A three-helix minibinder against a DUF2938 protein

We start with an 87-residue minibinder whose three helices and one connecting loop lie against a largely helical surface of its target, a DUF2938 domain-containing protein from Alphaproteobacteria. Every structure and binding effect here is predicted by computer, and none is measured in a laboratory.

Here is the target: MDFLELMAWGSVLGLGATLVTDCVGLLRQGFAATHGFYCLVGRWLGSVHRQGLFHGDIRATQPVQAEAALGWAAHIGLGVVFGMGFAALFGPGALRMPQVWQGLSFGVLTILVPWLVFQPFFGWGIAVSKTPEPWRMRLRGLITHGVFGLGLWLSALLLSGLVD

And here is the starting binder: GGPTQEEVVEILARGIFVEPGEEDKDSPEAAALRRRIARLVAEAIFALIEAQRVGGEEKRRLRRRAYRIFVEAFRVALSLYAARQQQ

The predicted pose of the binder on its target:
């Protein structure tokens, strides 16, 4: 399996994991909360030219045109990038003989992106440290990213019959 | 070792479907639906794991069974979502 083929399978894994994560998220917190968070991501990206990267609280920033579309696209795109990263890290073996620890460990580690990038820029502090109940939000995030990691592993299990 | 099937069902039903620190507002029917989803997902996962250990017709049979179970789990998930929107 050459590198381009590996990245193509990684992209499929990322899409599968994103789907699993969003299905679980819709069941846990509903559409409004899920959609609302992705809209904030879109607002952040769409406001960078006017306001830069840092906000006092992204929820108070003026909404931008098409923030929902931009946020959902960024969310899906990030999932694809994570899937490619997973495949690059663990190689073809993770597709041919998927192991749960590979997906789970990688998925949990992806929490570093919201903790160190999104949340500080949103004005919420590193790992939501400036919010009233940071440990509850941290646990919710760890569960979501664990589910993403399980989604990577599950997608690899489903695809392993095709990689033969 | 790894978790038993019963432990997986317990983890999925409790940890995935109820937010930490939030009140569990599911009716008895909704709670039964989320447990059914957890059982179906665990069963499908174990079928896929077993399919990795076999070949030929048995592998295809196990994978086909897992796909059917995931479709049913998705249908139950839609019912749970609808039930939660009605409360």
């Amino acid at each position: 399996m050459d590198f381009l083929e590996l990245m193509a399978w990684g992209s499929v894994l990322g899409l599968g994991a994103t789907l699993v994560t969003d299905c679980v998220g819709l069941l846990r917190q509903g559409f409004a909360a899920t959609h609302g968070f992705y809209c904030l991501v879109g607002r952040w990206l769409g406001s960078v030219h006017r306001q830069g990267l840092f906000h006092g609280d992204i929820r108070a920033t003026q909404p931008v045109q098409a923030e929902a579309a931009l946020g959902w696209a960024a969310h899906i795109g990030l999932g694809v990038v994570f899937g490619m990263g997973f495949a690059a890290l663990f190689g073809p073996g993770a597709l041919r003989m998927p192991q749960v620890w590979q997906g789970l460990s990688f998925g949990v580690l992806t929490i570093l992106v919201p903790w160190l990038v999104f949340q500080p820029f949103f004005g919420w502090g590193i790992a939501v440290s400036k919010t009233p109940e940071p440990w509850r939000m941290r646990l919710r995030g760890l569960i979501t990213h664990g589910v993403f990691g399980l989604g990577l592993w599950l997608s690899a299990l489903l695809l392993s019959g095709l990689v033969d | 070792g790894g978790p038993t099937q019963e432990e997986v069902v317990e983890i999925l039903a409790r940890g995935i479907f109820v937010e930490p620190g939030e009140e569990d507002k599911d009716s008895p029917e909704a709670a039964a639906l989320r447990r059914r989803i957890a059982r179906l997902v665990a069963e499908a996962i174990f079928a896929l794991i077993e399919a990795q250990r076999v070949g030929g017709e048995e592998k295809r049979r196990l994978r086909r069974r897992a796909y059917r179970i995931f479709v049913e789990a998705f249908r139950v998930a839609l019912s749970l979502y609808a039930a939660r929107q009605q409360q």

At one end, the binder's first helix and the following loop meet the target's Arg28 and Arg140. The second helix rests on the target's Trp153, Leu157 and Leu158, and the third runs from that patch to the target's Leu26 and Leu27. We compare each mutant with the incumbent, the best design so far.

1. We begin with leucine 48 to valine, in the second helix, where the leucine touches the target's Leu157 and Leu158. This mutant is predicted to bind more weakly. Valine reaches only Leu157, and the binder's Arg63 loses its hydrogen bonds to the backbone of both leucines, turning to the target's Ser160. The shorter side chain probably underfills this hydrophobic patch.

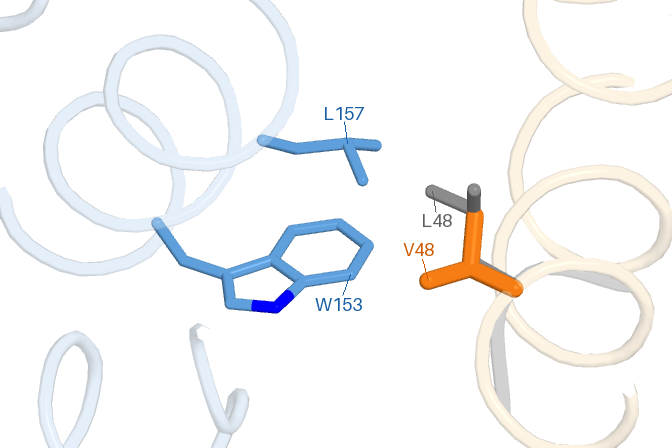
Leucine 48 to valine near Trp153 and Leu157, with the old binder laid onto the new pose, the old side chain gray, the new one orange and target residues blue. Only one of the repeated predictions is pictured each time, with dashes for its possible hydrogen bonds; the text goes by what most predictions agree on, which may be fewer bonds.

2. In the third helix, we swap phenylalanine 70 to histidine, replacing a ring that lies against the target's Leu154 and Leu158. The modelled interaction gets much weaker. Histidine holds no lasting contact with the target, likely because a smaller, more polar ring is a poor partner for leucines.

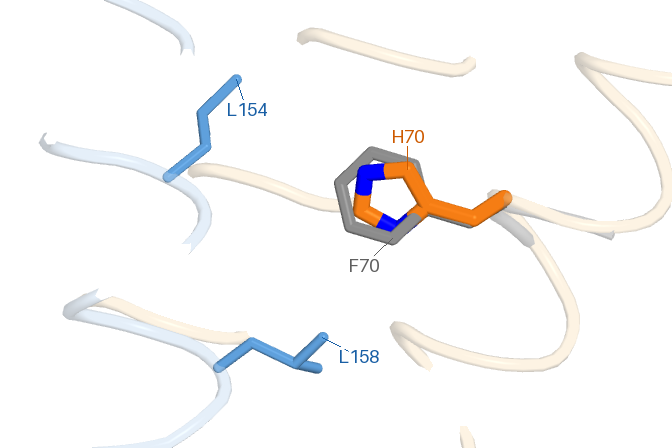
Phenylalanine 70 to histidine, with the target's Leu154 and Leu158.

3. Two swaps come together in the second helix: arginine 39 to glutamate and isoleucine 49 to valine. The arginine has no regular target partner, while the isoleucine leans on the target's Trp153. The pair is predicted to bind more tightly, and both swaps enter the incumbent. Glu39 stays off the target and Val49 still meets Trp153, while the binder's Glu19 trades a salt bridge with the target's Arg28 for one with Arg136. These contacts do not clearly explain the gain, and neither swap can take sole credit.

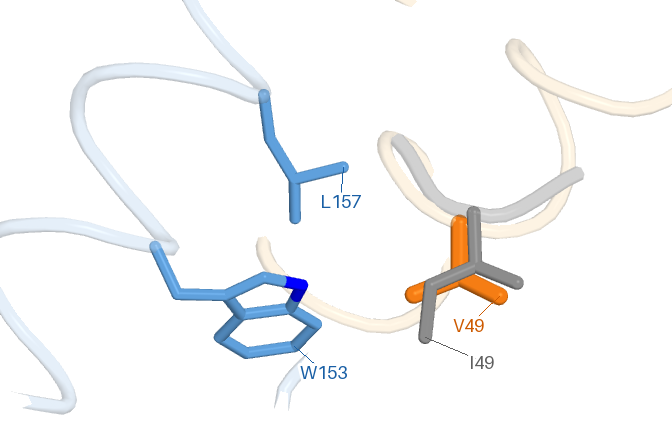
Isoleucine 49 to valine, with the target's Trp153 and Leu157.

4. Now take alanine 77 to methionine, in the third helix, where the alanine just grazes the target's Leu27. The modelled interaction gets stronger, so Met77 is carried forward. It settles against the target's Cys23 and Leu27, which suggests that a long, flexible hydrophobic side chain fills space that a methyl group leaves open.

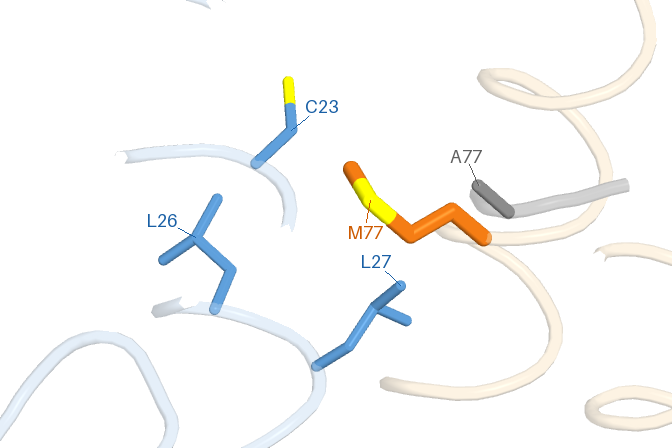
Alanine 77 to methionine, with the target's Cys23, Leu26 and Leu27.

5. Next is glutamine 52 to tryptophan, in the second helix. The glutamine touches the target's Leu157 and hydrogen-bonds to its Ser160. The mutant is predicted to bind far more weakly. It cannot be placed reliably on the target, so its contacts are unknown, and crowding by the large ring is only a possible reason.

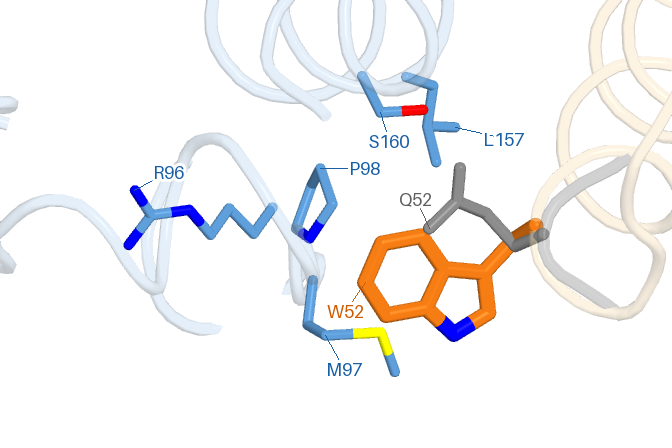
Glutamine 52 to tryptophan, laid onto the earlier design's pose, with the target's Arg96, Met97, Pro98, Leu157 and Ser160.

6. Staying on that helix, we change isoleucine 45 to tyrosine and valine 49 to methionine. Both old residues touch the target's Trp153, and the isoleucine also reaches Leu154. Here the modelled interaction gets far weaker. Tyr45 keeps only Trp153, and Met49 finds no stable partner. Compact, branched side chains may fit better around the tryptophan, though we cannot separate the two effects.

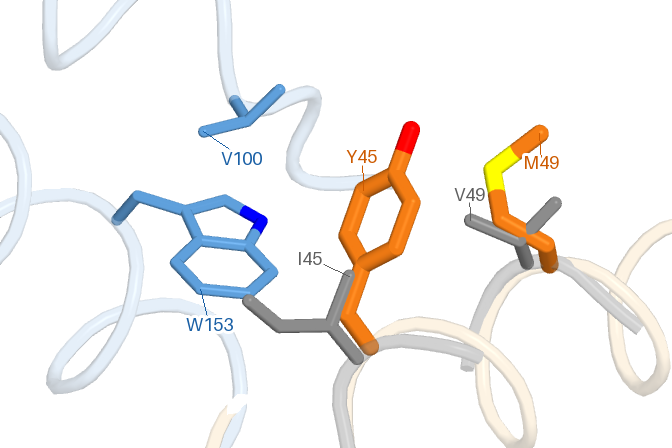
Isoleucine 45 to tyrosine and valine 49 to methionine near the target's Val100 and Trp153, with the old binder laid onto the new pose.

7. Lysine 59 to arginine alters a third-helix residue that brushes the target's Ser160 and Gly161. Predicted binding is essentially unchanged, and the incumbent keeps its lysine. Arginine only skims Gly161, so exchanging one positive side chain for another seems to matter little at this edge.

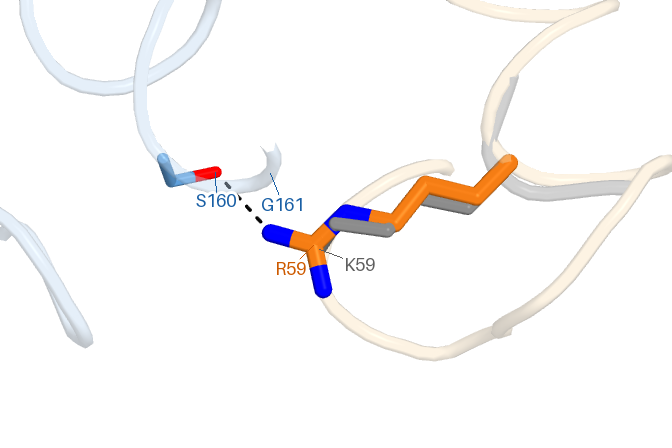
Lysine 59 to arginine, with the target's Ser160 and Gly161.

8. We move to the first helix for isoleucine 16 to tyrosine. The isoleucine nestles against the target's Val24 and Val147, and its backbone hydrogen-bonds to Arg28. This mutant is predicted to bind much more weakly. The binder sits differently, with Tyr16 against the target's Arg28 and Ile143 and hydrogen-bonded to Thr144 and, through its own backbone, Arg140. Presumably the ring is too large for the space by the valines, and the new bonds do not compensate.

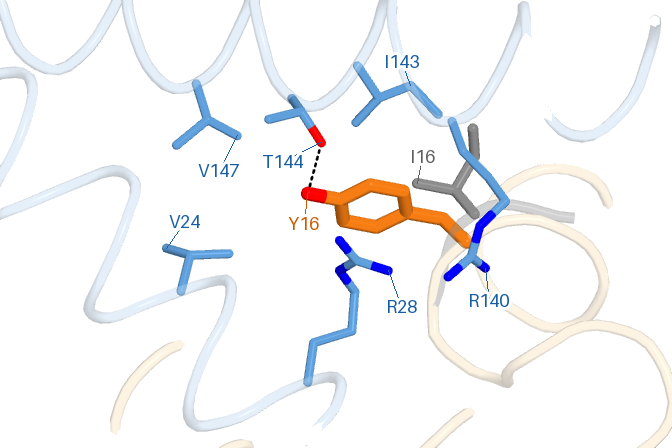
Isoleucine 16 to tyrosine among the target's Val24, Arg28, Arg140, Ile143, Thr144 and Val147, with the old binder laid onto the new pose.

9. In the loop, we pair phenylalanine 17 to isoleucine with glutamate 19 to glutamine. The phenylalanine touches the target's Leu27, while the glutamate forms salt bridges with its Arg28 and Arg140 and a hydrogen bond with Gln29. The modelled interaction gets weaker. Ile17 still meets Leu27, and Gln19 lies against both arginines, hydrogen-bonding to Arg28. The lost negative charge is a plausible cause, but this mutant does not isolate it.

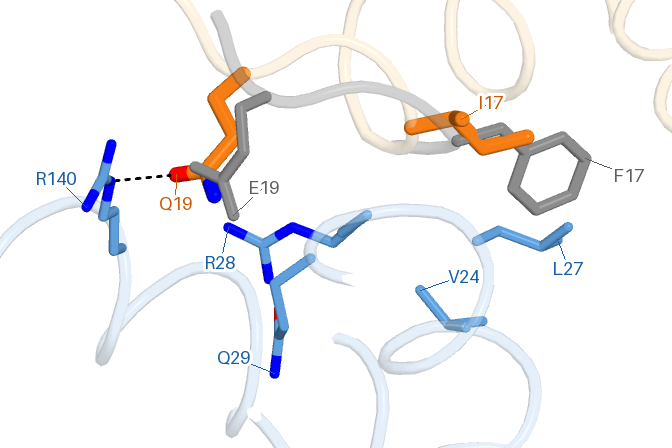
Phenylalanine 17 to isoleucine and glutamate 19 to glutamine, with the target's Val24, Leu27, Arg28, Gln29 and Arg140.

10. Consider valine 18 to isoleucine, in the loop, with phenylalanine 74 to valine, in the third helix. Val18 hydrogen-bonds through its backbone to the target's Arg28, and Phe74 touches the target's Cys23. With both swaps, the design is predicted to bind far more weakly. Ile18 scarcely reaches Arg28, Val74 has no persistent contact, and the binder's Gly15 also loses its bond to Arg28. A disturbed loop, a gap left by the ring, or both could be responsible.

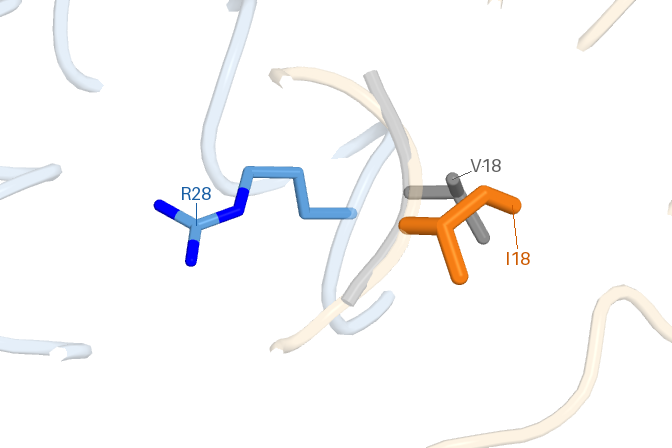
Valine 18 to isoleucine, with the target's Arg28.

11. Glutamate 19 to aspartate keeps the charge but shortens the side chain that spans the target's Arg28 and Arg140. The modelled interaction gets weaker. Aspartate pairs only with Arg140, and the backbones of the binder's Gly15 and Val18 let go of Arg28. Holding both arginines appears to take glutamate's extra reach.

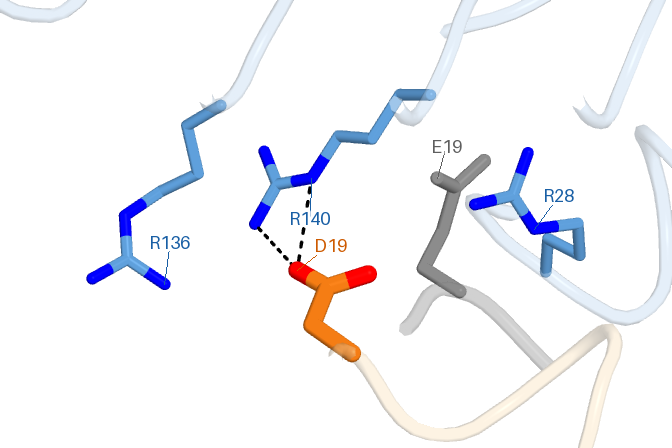
Glutamate 19 to aspartate near the target's Arg28, Arg136 and Arg140, with the old binder laid onto the new pose.

12. Phenylalanine 74 to tyrosine adds a hydroxyl to the ring beside the target's Cys23. The mutant is predicted to bind about as tightly as the incumbent, which stays. Tyr74 makes no lasting contact, and the binder's Ile16 and Val18 lose their backbone bonds to the target's Arg28. The contacts do not explain this tolerance, but they suggest that touching Cys23 from here is dispensable.

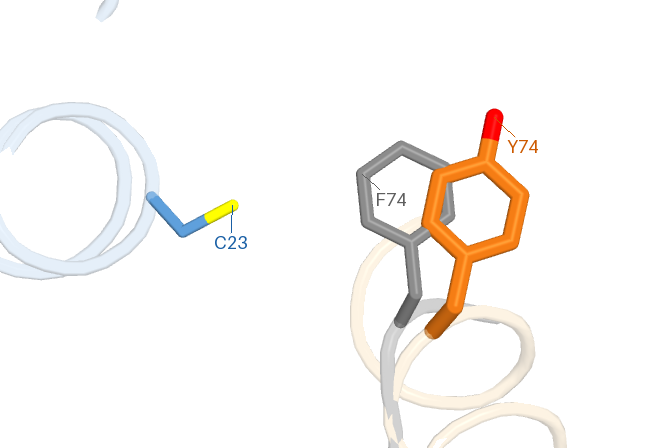
Phenylalanine 74 to tyrosine, with the target's Cys23.

13. With glutamine 52 to phenylalanine, we again replace the amide that meets the target's Leu157 and Ser160. The modelled interaction gets much weaker. The ring touches the target's Met97, Pro98, Leu157 and Ser160, but cannot supply the amide's hydrogen bond. Taken with the tryptophan result, this suggests that a slim polar side chain suits the site better than a broad aromatic one.

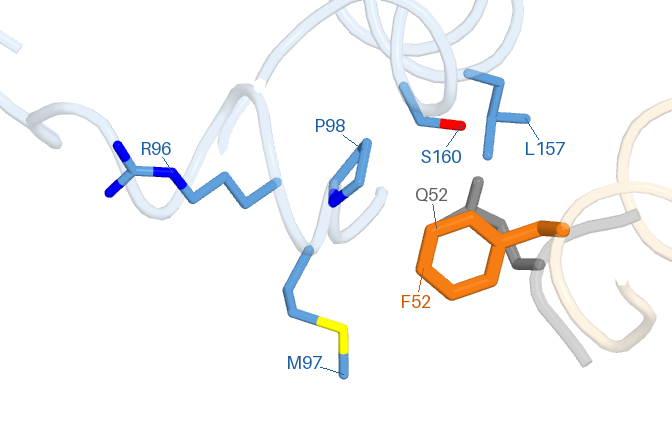
Glutamine 52 to phenylalanine, with the target's Arg96, Met97, Pro98, Leu157 and Ser160.

14. Now we take glutamate 19 to glutamine on its own, changing the partner of the target's Arg28 and Arg140. This mutant is predicted to bind more weakly. Gln19 rests against the target's Leu139 and Arg140 without a salt bridge, although the binder's Glu22 gains one to Arg140. Since glutamine matches glutamate in length, charge probably matters here as well as reach.

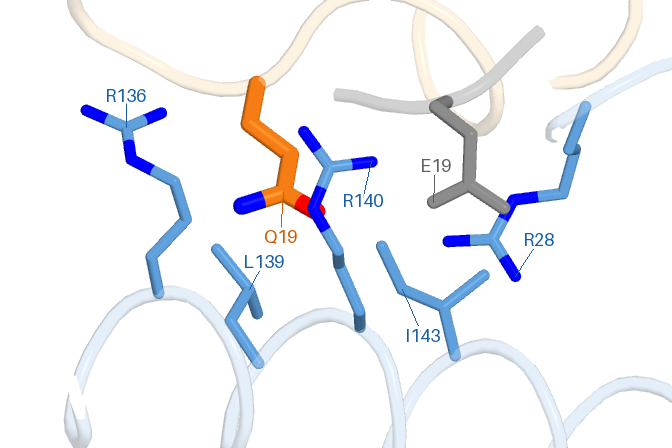
Glutamate 19 to glutamine near the target's Arg28, Arg136, Leu139, Arg140 and Ile143, with the old binder laid onto the new pose.

15. Isoleucine 37 to leucine moves a branch on a second-helix side chain that lightly touches the target's Leu27. The modelled interaction gets stronger, and this mutant becomes the incumbent. Leu37 itself still only grazes Leu27. Elsewhere, the binder's Arg63 gains a hydrogen bond to the backbone of the target's Leu157. The binder's Phe70 and Leu80 pick up the target's Leu154 and Leu27, respectively, as its own Ile45 and Phe17 give them up. The benefit may be indirect, through a small resettling of the helices.

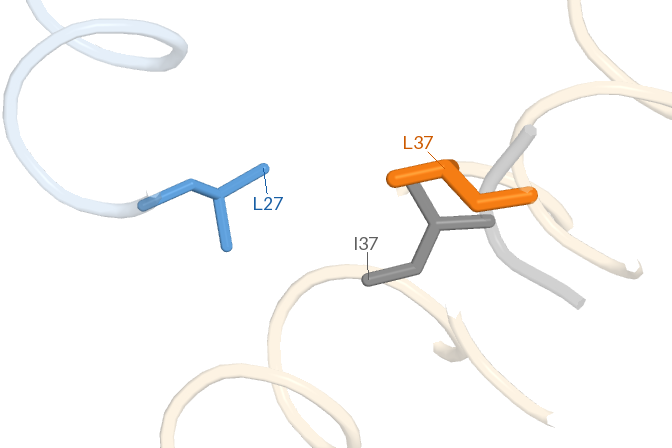
Isoleucine 37 to leucine, with the target's Leu27.

The best design overall therefore carries Leu37, Glu39, Val49 and Met77, and it is predicted to bind far more tightly than the start, with a confidently modelled interface.

Here is its sequence: GGPTQEEVVEILARGIFVEPGEEDKDSPEAAALRRRLAELVAEAIFALVEAQRVGGEEKRRLRRRAYRIFVEAFRVMLSLYAARQQQ

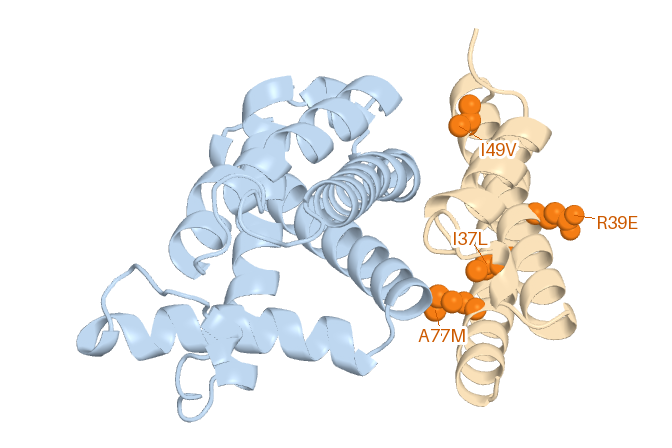
The whole final complex, with the target pale blue, the binder pale orange and the side chains that differ from the start as orange spheres.

So what does this target want from a binder? At the target's Arg28 and Arg140, the predictions favor glutamate at binder position 19, with the charge and length to pair with both. Nearby, they favor isoleucine at 16 against the target's Val24 and Val147.

Along the target's Trp153, Leu154, Leu157 and Leu158, they favor well-fitted hydrophobic side chains: the binder's Ile45, Leu48, Val49 and Phe70, bordered by hydrogen bonds from Gln52 and Arg63. At the target's Cys23 and Leu27, they prefer methionine to alanine at binder position 77, with leucine at 37 on the fringe. Val49 and Glu39 are supported only as a pair.

The predictions argue against aromatic rings at binder positions 16 and 52, a shorter or neutral residue at 19, a smaller one at 48 and a polar ring at 70. They also disfavor enlarging 45 and 49 together, or combining isoleucine at 18 with valine at 74.